A methionine in an exposed loop, next to a patch of β-strands, marks the binding site on the polysaccharide lyase beta-sandwich domain-containing protein of Streptobacillus moniliformis. The binder is a 119-residue nanobody, numbered sequentially like the target rather than by an antibody scheme. All structures and effects on binding described here come from computation, not experiment.

Target sequence: MKRLDNVAHIIKKDNILAINSWKSDKLYFDGIEINNEISLIRKVNGTNVSLTIADPNHRLSEAKIVLDGYYTSKDLPVINKNNKTIITFKLDKNGMSKTINLIKK

Starting nanobody: EVQLQESGGGLVQAGGSLRLSCAASGRTSSINNVGWFRQAPGKEREFVAEIILEFGITYYADSVKGRFTISRDNAKNTVYLQMNSLKPEDTAVYYCAAQTSDDGNTMYWGQGTQVTVSS

A model of the two together, with the target as the first chain:
Amino acid sequence: MKRLDNVAHIIKKDNILAINSWKSDKLYFDGIEINNEISLIRKVNGTNVSLTIADPNHRLSEAKIVLDGYYTSKDLPVINKNNKTIITFKLDKNGMSKTINLIKK
Amino acid sequence: EVQLQESGGGLVQAGGSLRLSCAASGRTSSINNVGWFRQAPGKEREFVAEIILEFGITYYADSVKGRFTISRDNAKNTVYLQMNSLKPEDTAVYYCAAQTSDDGNTMYWGQGTQVTVSS
């Protein structure tokens, strides 16, 4: 477990990364850039990558995630530029976490 | 074809405790996450707690942090919501919900269980 004071709690084990971000405008770790107070779980299985994002206190109507490298997704459009993948999606204020499935190029 | 069944609701005095259960059946191996929601009369349904089954990562609404605990048994078929230090404002119908890893657009809901907290 890796702890960044007033920013996030980070757990990385095997193929899973979990980030619980708090009070940060921007957090970068392990090829993932996130803005604002969200929670994120990345699971990796070969070229298949899933991201699960949560905003349990309805602070956001949308989230922006930037990944190092290029990914595609059948779930939503992504932007691939300058060796980054930019993902923007809406969050359901009364919903559970959202999972996005990606394929790494 | 995931079916969810809540139990454990009831009437309790303020300061008391209840434990809700959400039993899953059907295609349970595909469940990625399970959550609890509640709806009080005249209000919108609101998020309470969620567990992501991988790692057992949990999330809570600010209004219940420190009082409620979501957990699962090792068989992964039942998720619990332990509710401590209950307040009259926790009175609501509580629903469990689940999503599957193969279809993140479908949310499966239980029928709901009533929790009433008297002063």

Initially, binder Phe37, Glu50, Gln99 and Met107 surround the target's Met96, while Asn33 and Glu50 hydrogen-bond to target Ser97. Much of CDR2 lies against the strands. Each variant is compared with the working design, the best sequence up to that point.

Variant I52F/S101T has a much lower predicted affinity than the starting design. Binder Ile52 in CDR2 normally packs on target Ile41, whereas Ser101 in CDR3 has no stable partner. A phenyl ring may fit that aliphatic contact poorly, but the variant yields no reliable pose in which to check.

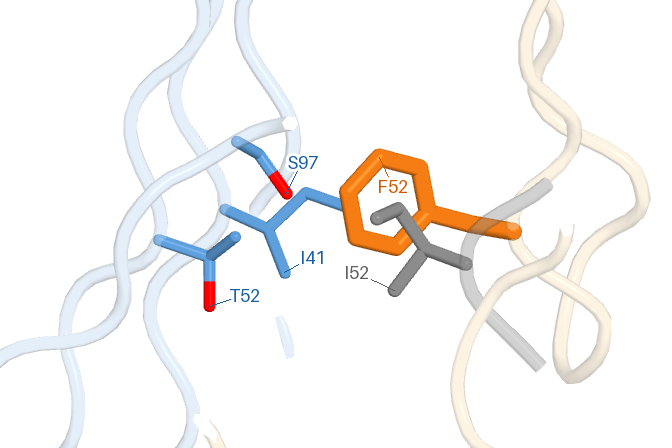
I52F near target Ile41, Thr52 and Ser97, with the old side chain gray, the new one orange and target residues blue. These views use one predicted model apiece and draw its polar contacts as dashes; some don't hold up in repeat predictions, and the text doesn't count them.

N33L/F55W is predicted to impair binding severely. Leucine cannot reproduce the side-chain hydrogen bond from CDR1 Asn33 to target Ser97, and tryptophan enlarges CDR2 Phe55, which rests on target Lys13 and Ile16. With no dependable complex modelled, either could be responsible.

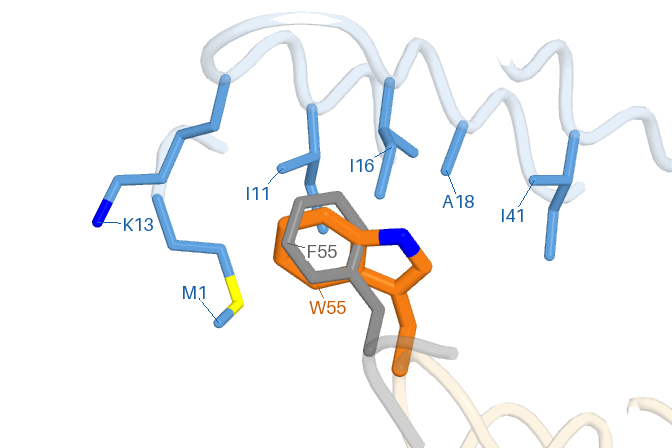
F55W beside target Lys13, Ile16, Ala18 and Ile41.

For predicted binding, E50L/I57M/Q99H is very harmful. In CDR2, Glu50 hydrogen-bonds to the side chain and backbone of target Ser97, and Ile57 packs on target Ile41; CDR3 Gln99 contacts target Met96. The variant cannot be placed confidently, though leucine's inability to make Glu50's bonds is a plausible cause.

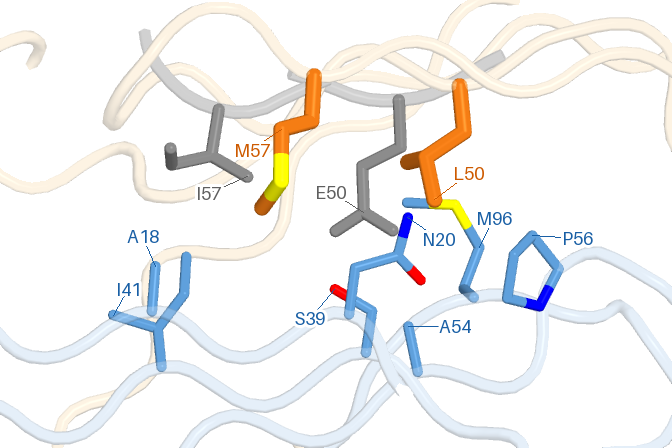
E50L and I57M with target Ser39, Ile41, Pro56 and Met96.

Once Y59M/M107Q is made, the modelled interaction is strengthened. CDR2 Met59 keeps the tyrosine's contacts with target Ala54 and Pro56 but loses Ser39, and CDR3 Gln107 only grazes target Met96. The benefit may be indirect: binder Asn33 now packs on Met96 and shifts its hydrogen bond to the Ser97 backbone, while framework Phe47 reaches target Asn94. Both substitutions enter the working design.

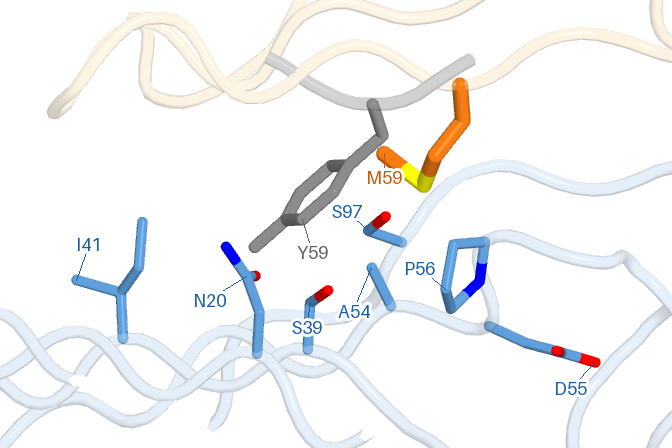
Y59M near target Ser39, Ala54 and Pro56.

The I52W/I57T/S101A variant is expected to bind far more weakly. Binder Trp52 spreads from target Ile41 and Thr52 to neighboring residues and hydrogen-bonds to Ser97. However, Thr57 leaves Ile41, and Ala101 gives up the contacts that Ser101 makes in the working design with target Thr99 and Asn101. Binder Asn33 also loses its bond to Ser97, so the larger ring's extra contacts apparently fail to offset losses elsewhere.

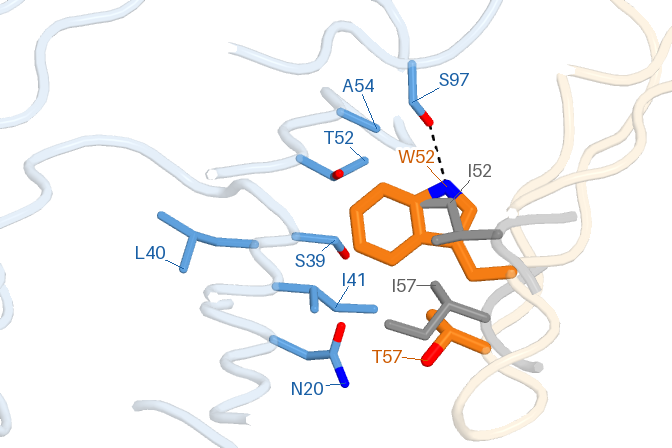
I52W and I57T among target Asn20, Ile41, Thr52 and Ser97.

The computed effect of N33I/I57L/S101F is strongly unfavorable. Binder Ile33 packs on target Met96 and Ser97 but lacks the asparagine's hydrogen bond. Leu57 only brushes target Ile41, Phe101 scarcely reaches target Thr99, and binder Glu50 loses its packing on the loop. Hydrophobicity alone seems a poor replacement for polar pairing and close fit.

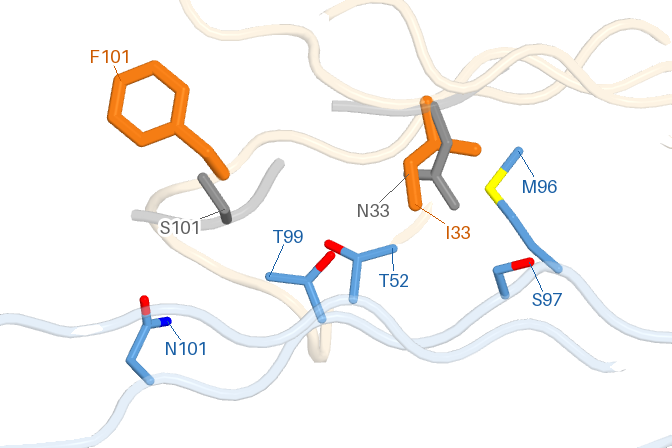
N33I and S101F with target Met96, Ser97, Thr99 and Asn101.

Variant Q99M/S101I has a higher predicted affinity than the working design. In CDR3, Met99 still packs on target Met96 and Ile101 on target Thr99, although hydrogen bonds to the target's Ser97 and Asn101 disappear. Nonpolar side chains may suit the thioether of Met96 and the methyl group of Thr99, but the contacts do not establish this. Both substitutions are carried forward.

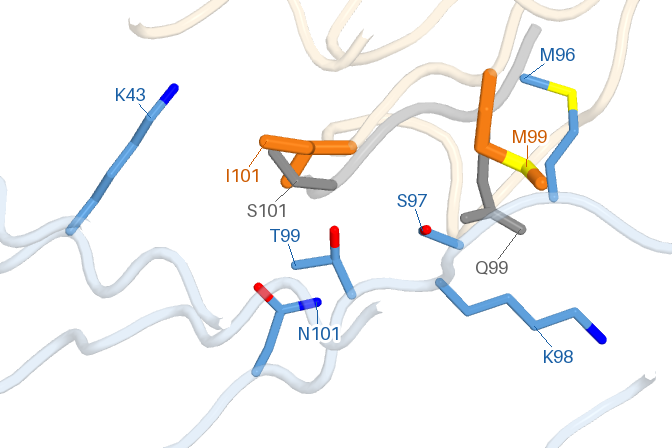
Q99M and S101I beside target Met96, Ser97, Thr99 and Asn101.

N33D/M59F/N105R sharply impairs predicted binding, and no credible pose emerges. Aspartate removes the amide donor of binder Asn33 beside target Ser97, while phenylalanine stiffens the side chain facing target Ala54 and Pro56. Arginine replaces CDR3 Asn105, which packs on target Lys98 and bonds to the Thr99 backbone, and could repel that lysine.

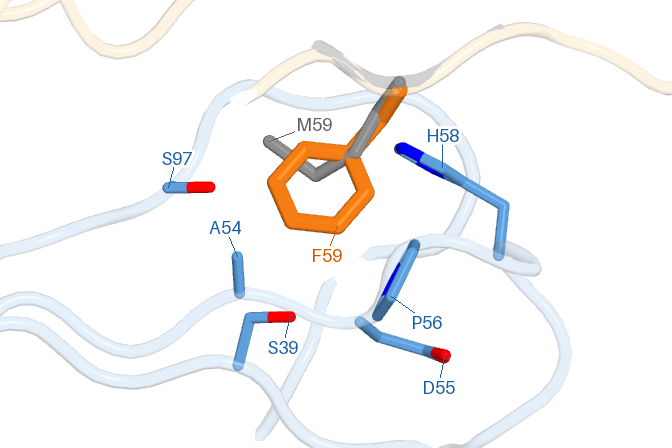
M59F near target Ser39, Ala54 and Pro56, with the variant laid onto the earlier design's pose.

In the model, N33Y/A98M is highly detrimental to binding. Both substitutions add bulk near target Met96, where binder Asn33 packs and CDR3 Ala98 makes only glancing contact. Crowding and loss of Asn33's hydrogen bond are reasonable explanations, although the variant's placement is uncertain.

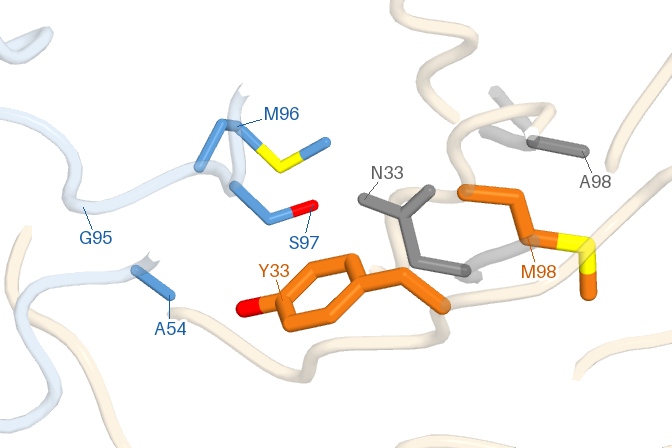
N33Y and A98M around target Gly95, Met96 and Ser97.

With I101V/N105Y in place, the predicted interaction is greatly undermined. Binder Val101 preserves the packing on target Thr99. Tyr105 also lies on Thr99, but loses the asparagine's backbone hydrogen bond there and its contact with target Lys98. This points to position 105, without excluding a cost from the smaller valine.

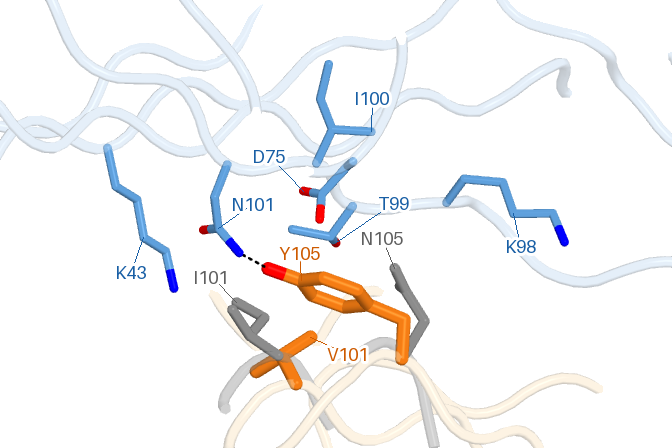
N105Y and I101V near target Lys98, Thr99 and Asn101.

The I52F/N105G variant is predicted to bind much worse. Phenylalanine again replaces the binder isoleucine on target Ile41, and glycine removes the side chain facing target Lys98 and Thr99, possibly loosening CDR3. Neither I52F variant gives a trustworthy pose, which casts suspicion on the ring without isolating it.

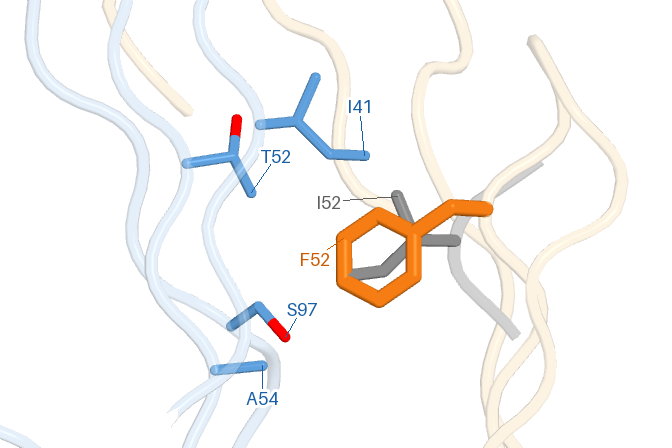
I52F with target Ile41, Thr52, Ala54 and Ser97.

N33Q/M59E/N105D has a markedly unfavorable computed effect, leaving the pose unresolved. Glutamine lengthens the binder amide that reaches target Ser97, and glutamate brings charge to the nonpolar Ala54 and Pro56. Aspartate might attract target Lys98, but cannot donate a side-chain hydrogen bond to the Thr99 backbone.

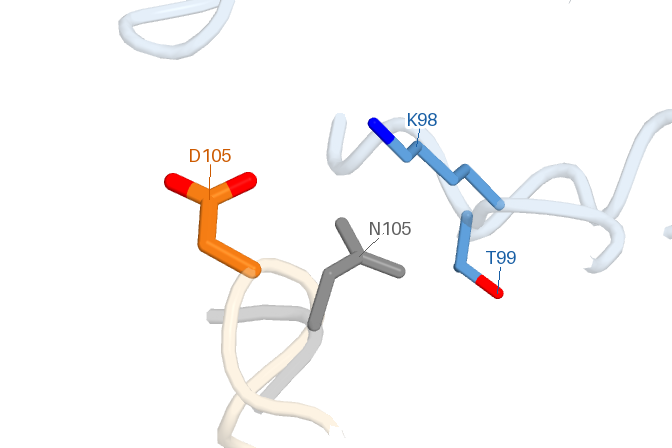
N105D beside target Lys98 and Thr99, with the variant laid onto the earlier design's pose.

Variant S29F/V34M/M59Y shows a higher predicted affinity. The restored Tyr59 regains target Ser39 alongside Ala54 and Pro56. In CDR1, Phe29 has no lasting target contact, and Met34, like the valine, only skims target Met96. The framework engages further: Glu44 forms a salt bridge with target Lys93, Arg45 hydrogen-bonds to Asn94, and Phe47 packs on Pro56. These gains may outweigh contacts lost by binder Asn32, Asn33 and Glu54. All three substitutions join the working design.

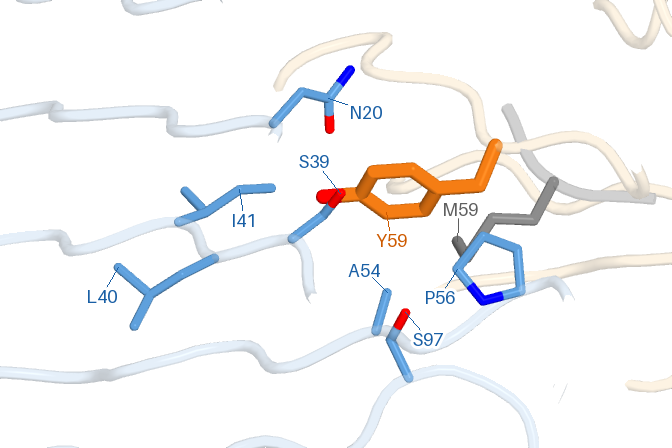
M59Y with target Ser39, Ala54 and Pro56.

Y59K/A97F is expected to weaken binding drastically. Lysine puts a flexible, charged chain where the binder's tyrosine covers target Ser39, Ala54 and Pro56. Phenylalanine may overfill the space where CDR3 Ala97 meets target Met96, but no convincing pose is available to confirm it.

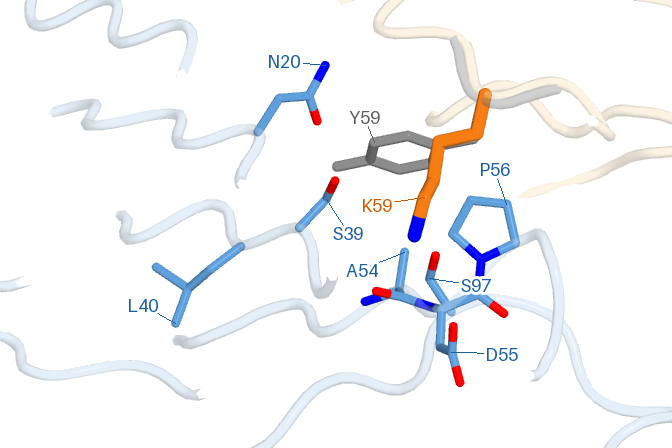
Y59K near target Ser39, Ala54 and Pro56, with the variant laid onto the earlier design's pose.

For computed binding, F55I/A97W is harmful. Binder Ile55 only brushes target Ile16 and Ile41, on which the phenylalanine packs. Trp97 still contacts target Met96, but the nanobody shifts, losing the bond from Asn33 to target Ser97 and the salt bridge from Glu44 to target Lys93. The bulky indole may force this repositioning.

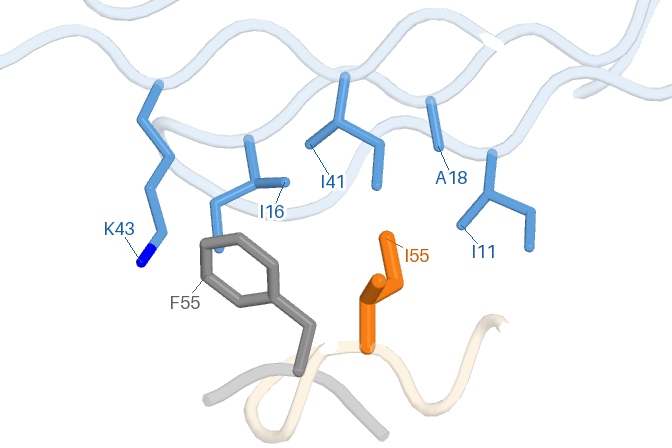
F55I among target Ile11, Ile16, Ala18 and Ile41.

Once N32S/E50R/Y59G is made, the modelled interaction is far weaker. Binder Arg50 packs on target Pro56 and Met96 but loses the glutamate's bonds to Ser97, as does Asn33 its own. Gly59 hardly reaches Pro56, and CDR1 Ser32 drops a marginal contact with target Thr99. Binder Lys65 also approaches the like-charged target Arg59. Losing both the Ser97 bonds and the tyrosine's surface plausibly explains the decline.

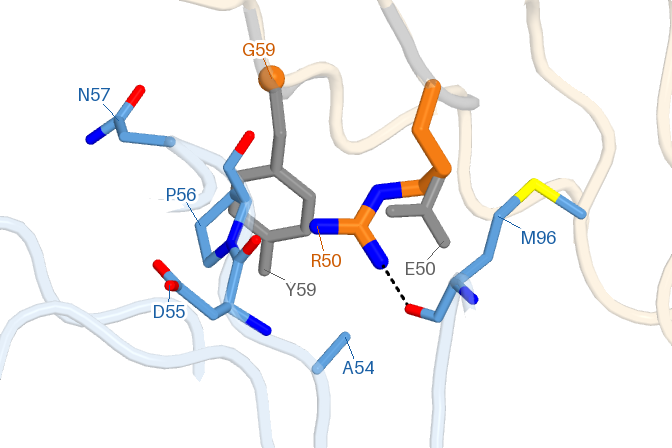
E50R and Y59G near target Ala54, Pro56 and Met96, with the old binder laid onto the new pose.

The best design overall is the working design obtained with S29F/V34M/M59Y, which differs from the start by S29F/V34M/Q99M/S101I/M107Q. Its predicted binding is far better than the starting nanobody's, and its modelled interface is moderately confident.

Final nanobody: EVQLQESGGGLVQAGGSLRLSCAASGRTFSINNMGWFRQAPGKEREFVAEIILEFGITYYADSVKGRFTISRDNAKNTVYLQMNSLKPEDTAVYYCAAMTIDDGNTQYWGQGTQVTVSS

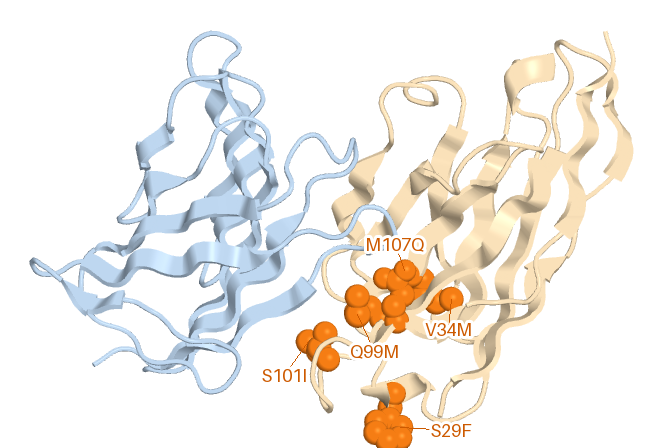
The whole final complex, with the target pale blue, the binder pale orange and side chains that differ from the start as orange spheres.

Because no substitution is tested alone, individual preferences remain inferences. The predictions favor enclosing target Met96 with binder Phe37, a small Ala97, a flexible Met99 and Gln107, whose hydrogen bonds reach the backbone of target Asn94 and Met96. Polar partners appear important nearby: Asn33 and Glu50 for target Ser97, and Asn105 for the Thr99 backbone, with Ile101 packing alongside.

On the strands, they favor isoleucines at binder positions 52 and 57 against target Ile41, and Phe55 over Ile16 and Ile41. Position 59 suits tyrosine, or methionine, against target Ala54 and Pro56. Binder Glu44 and Glu54 complement target Lys93 and Lys43 at the edges. The predictions disfavor replacing binder Asn33, Glu50 or Asn105, placing aromatic rings at 52 or 97, and putting charge or glycine at 59.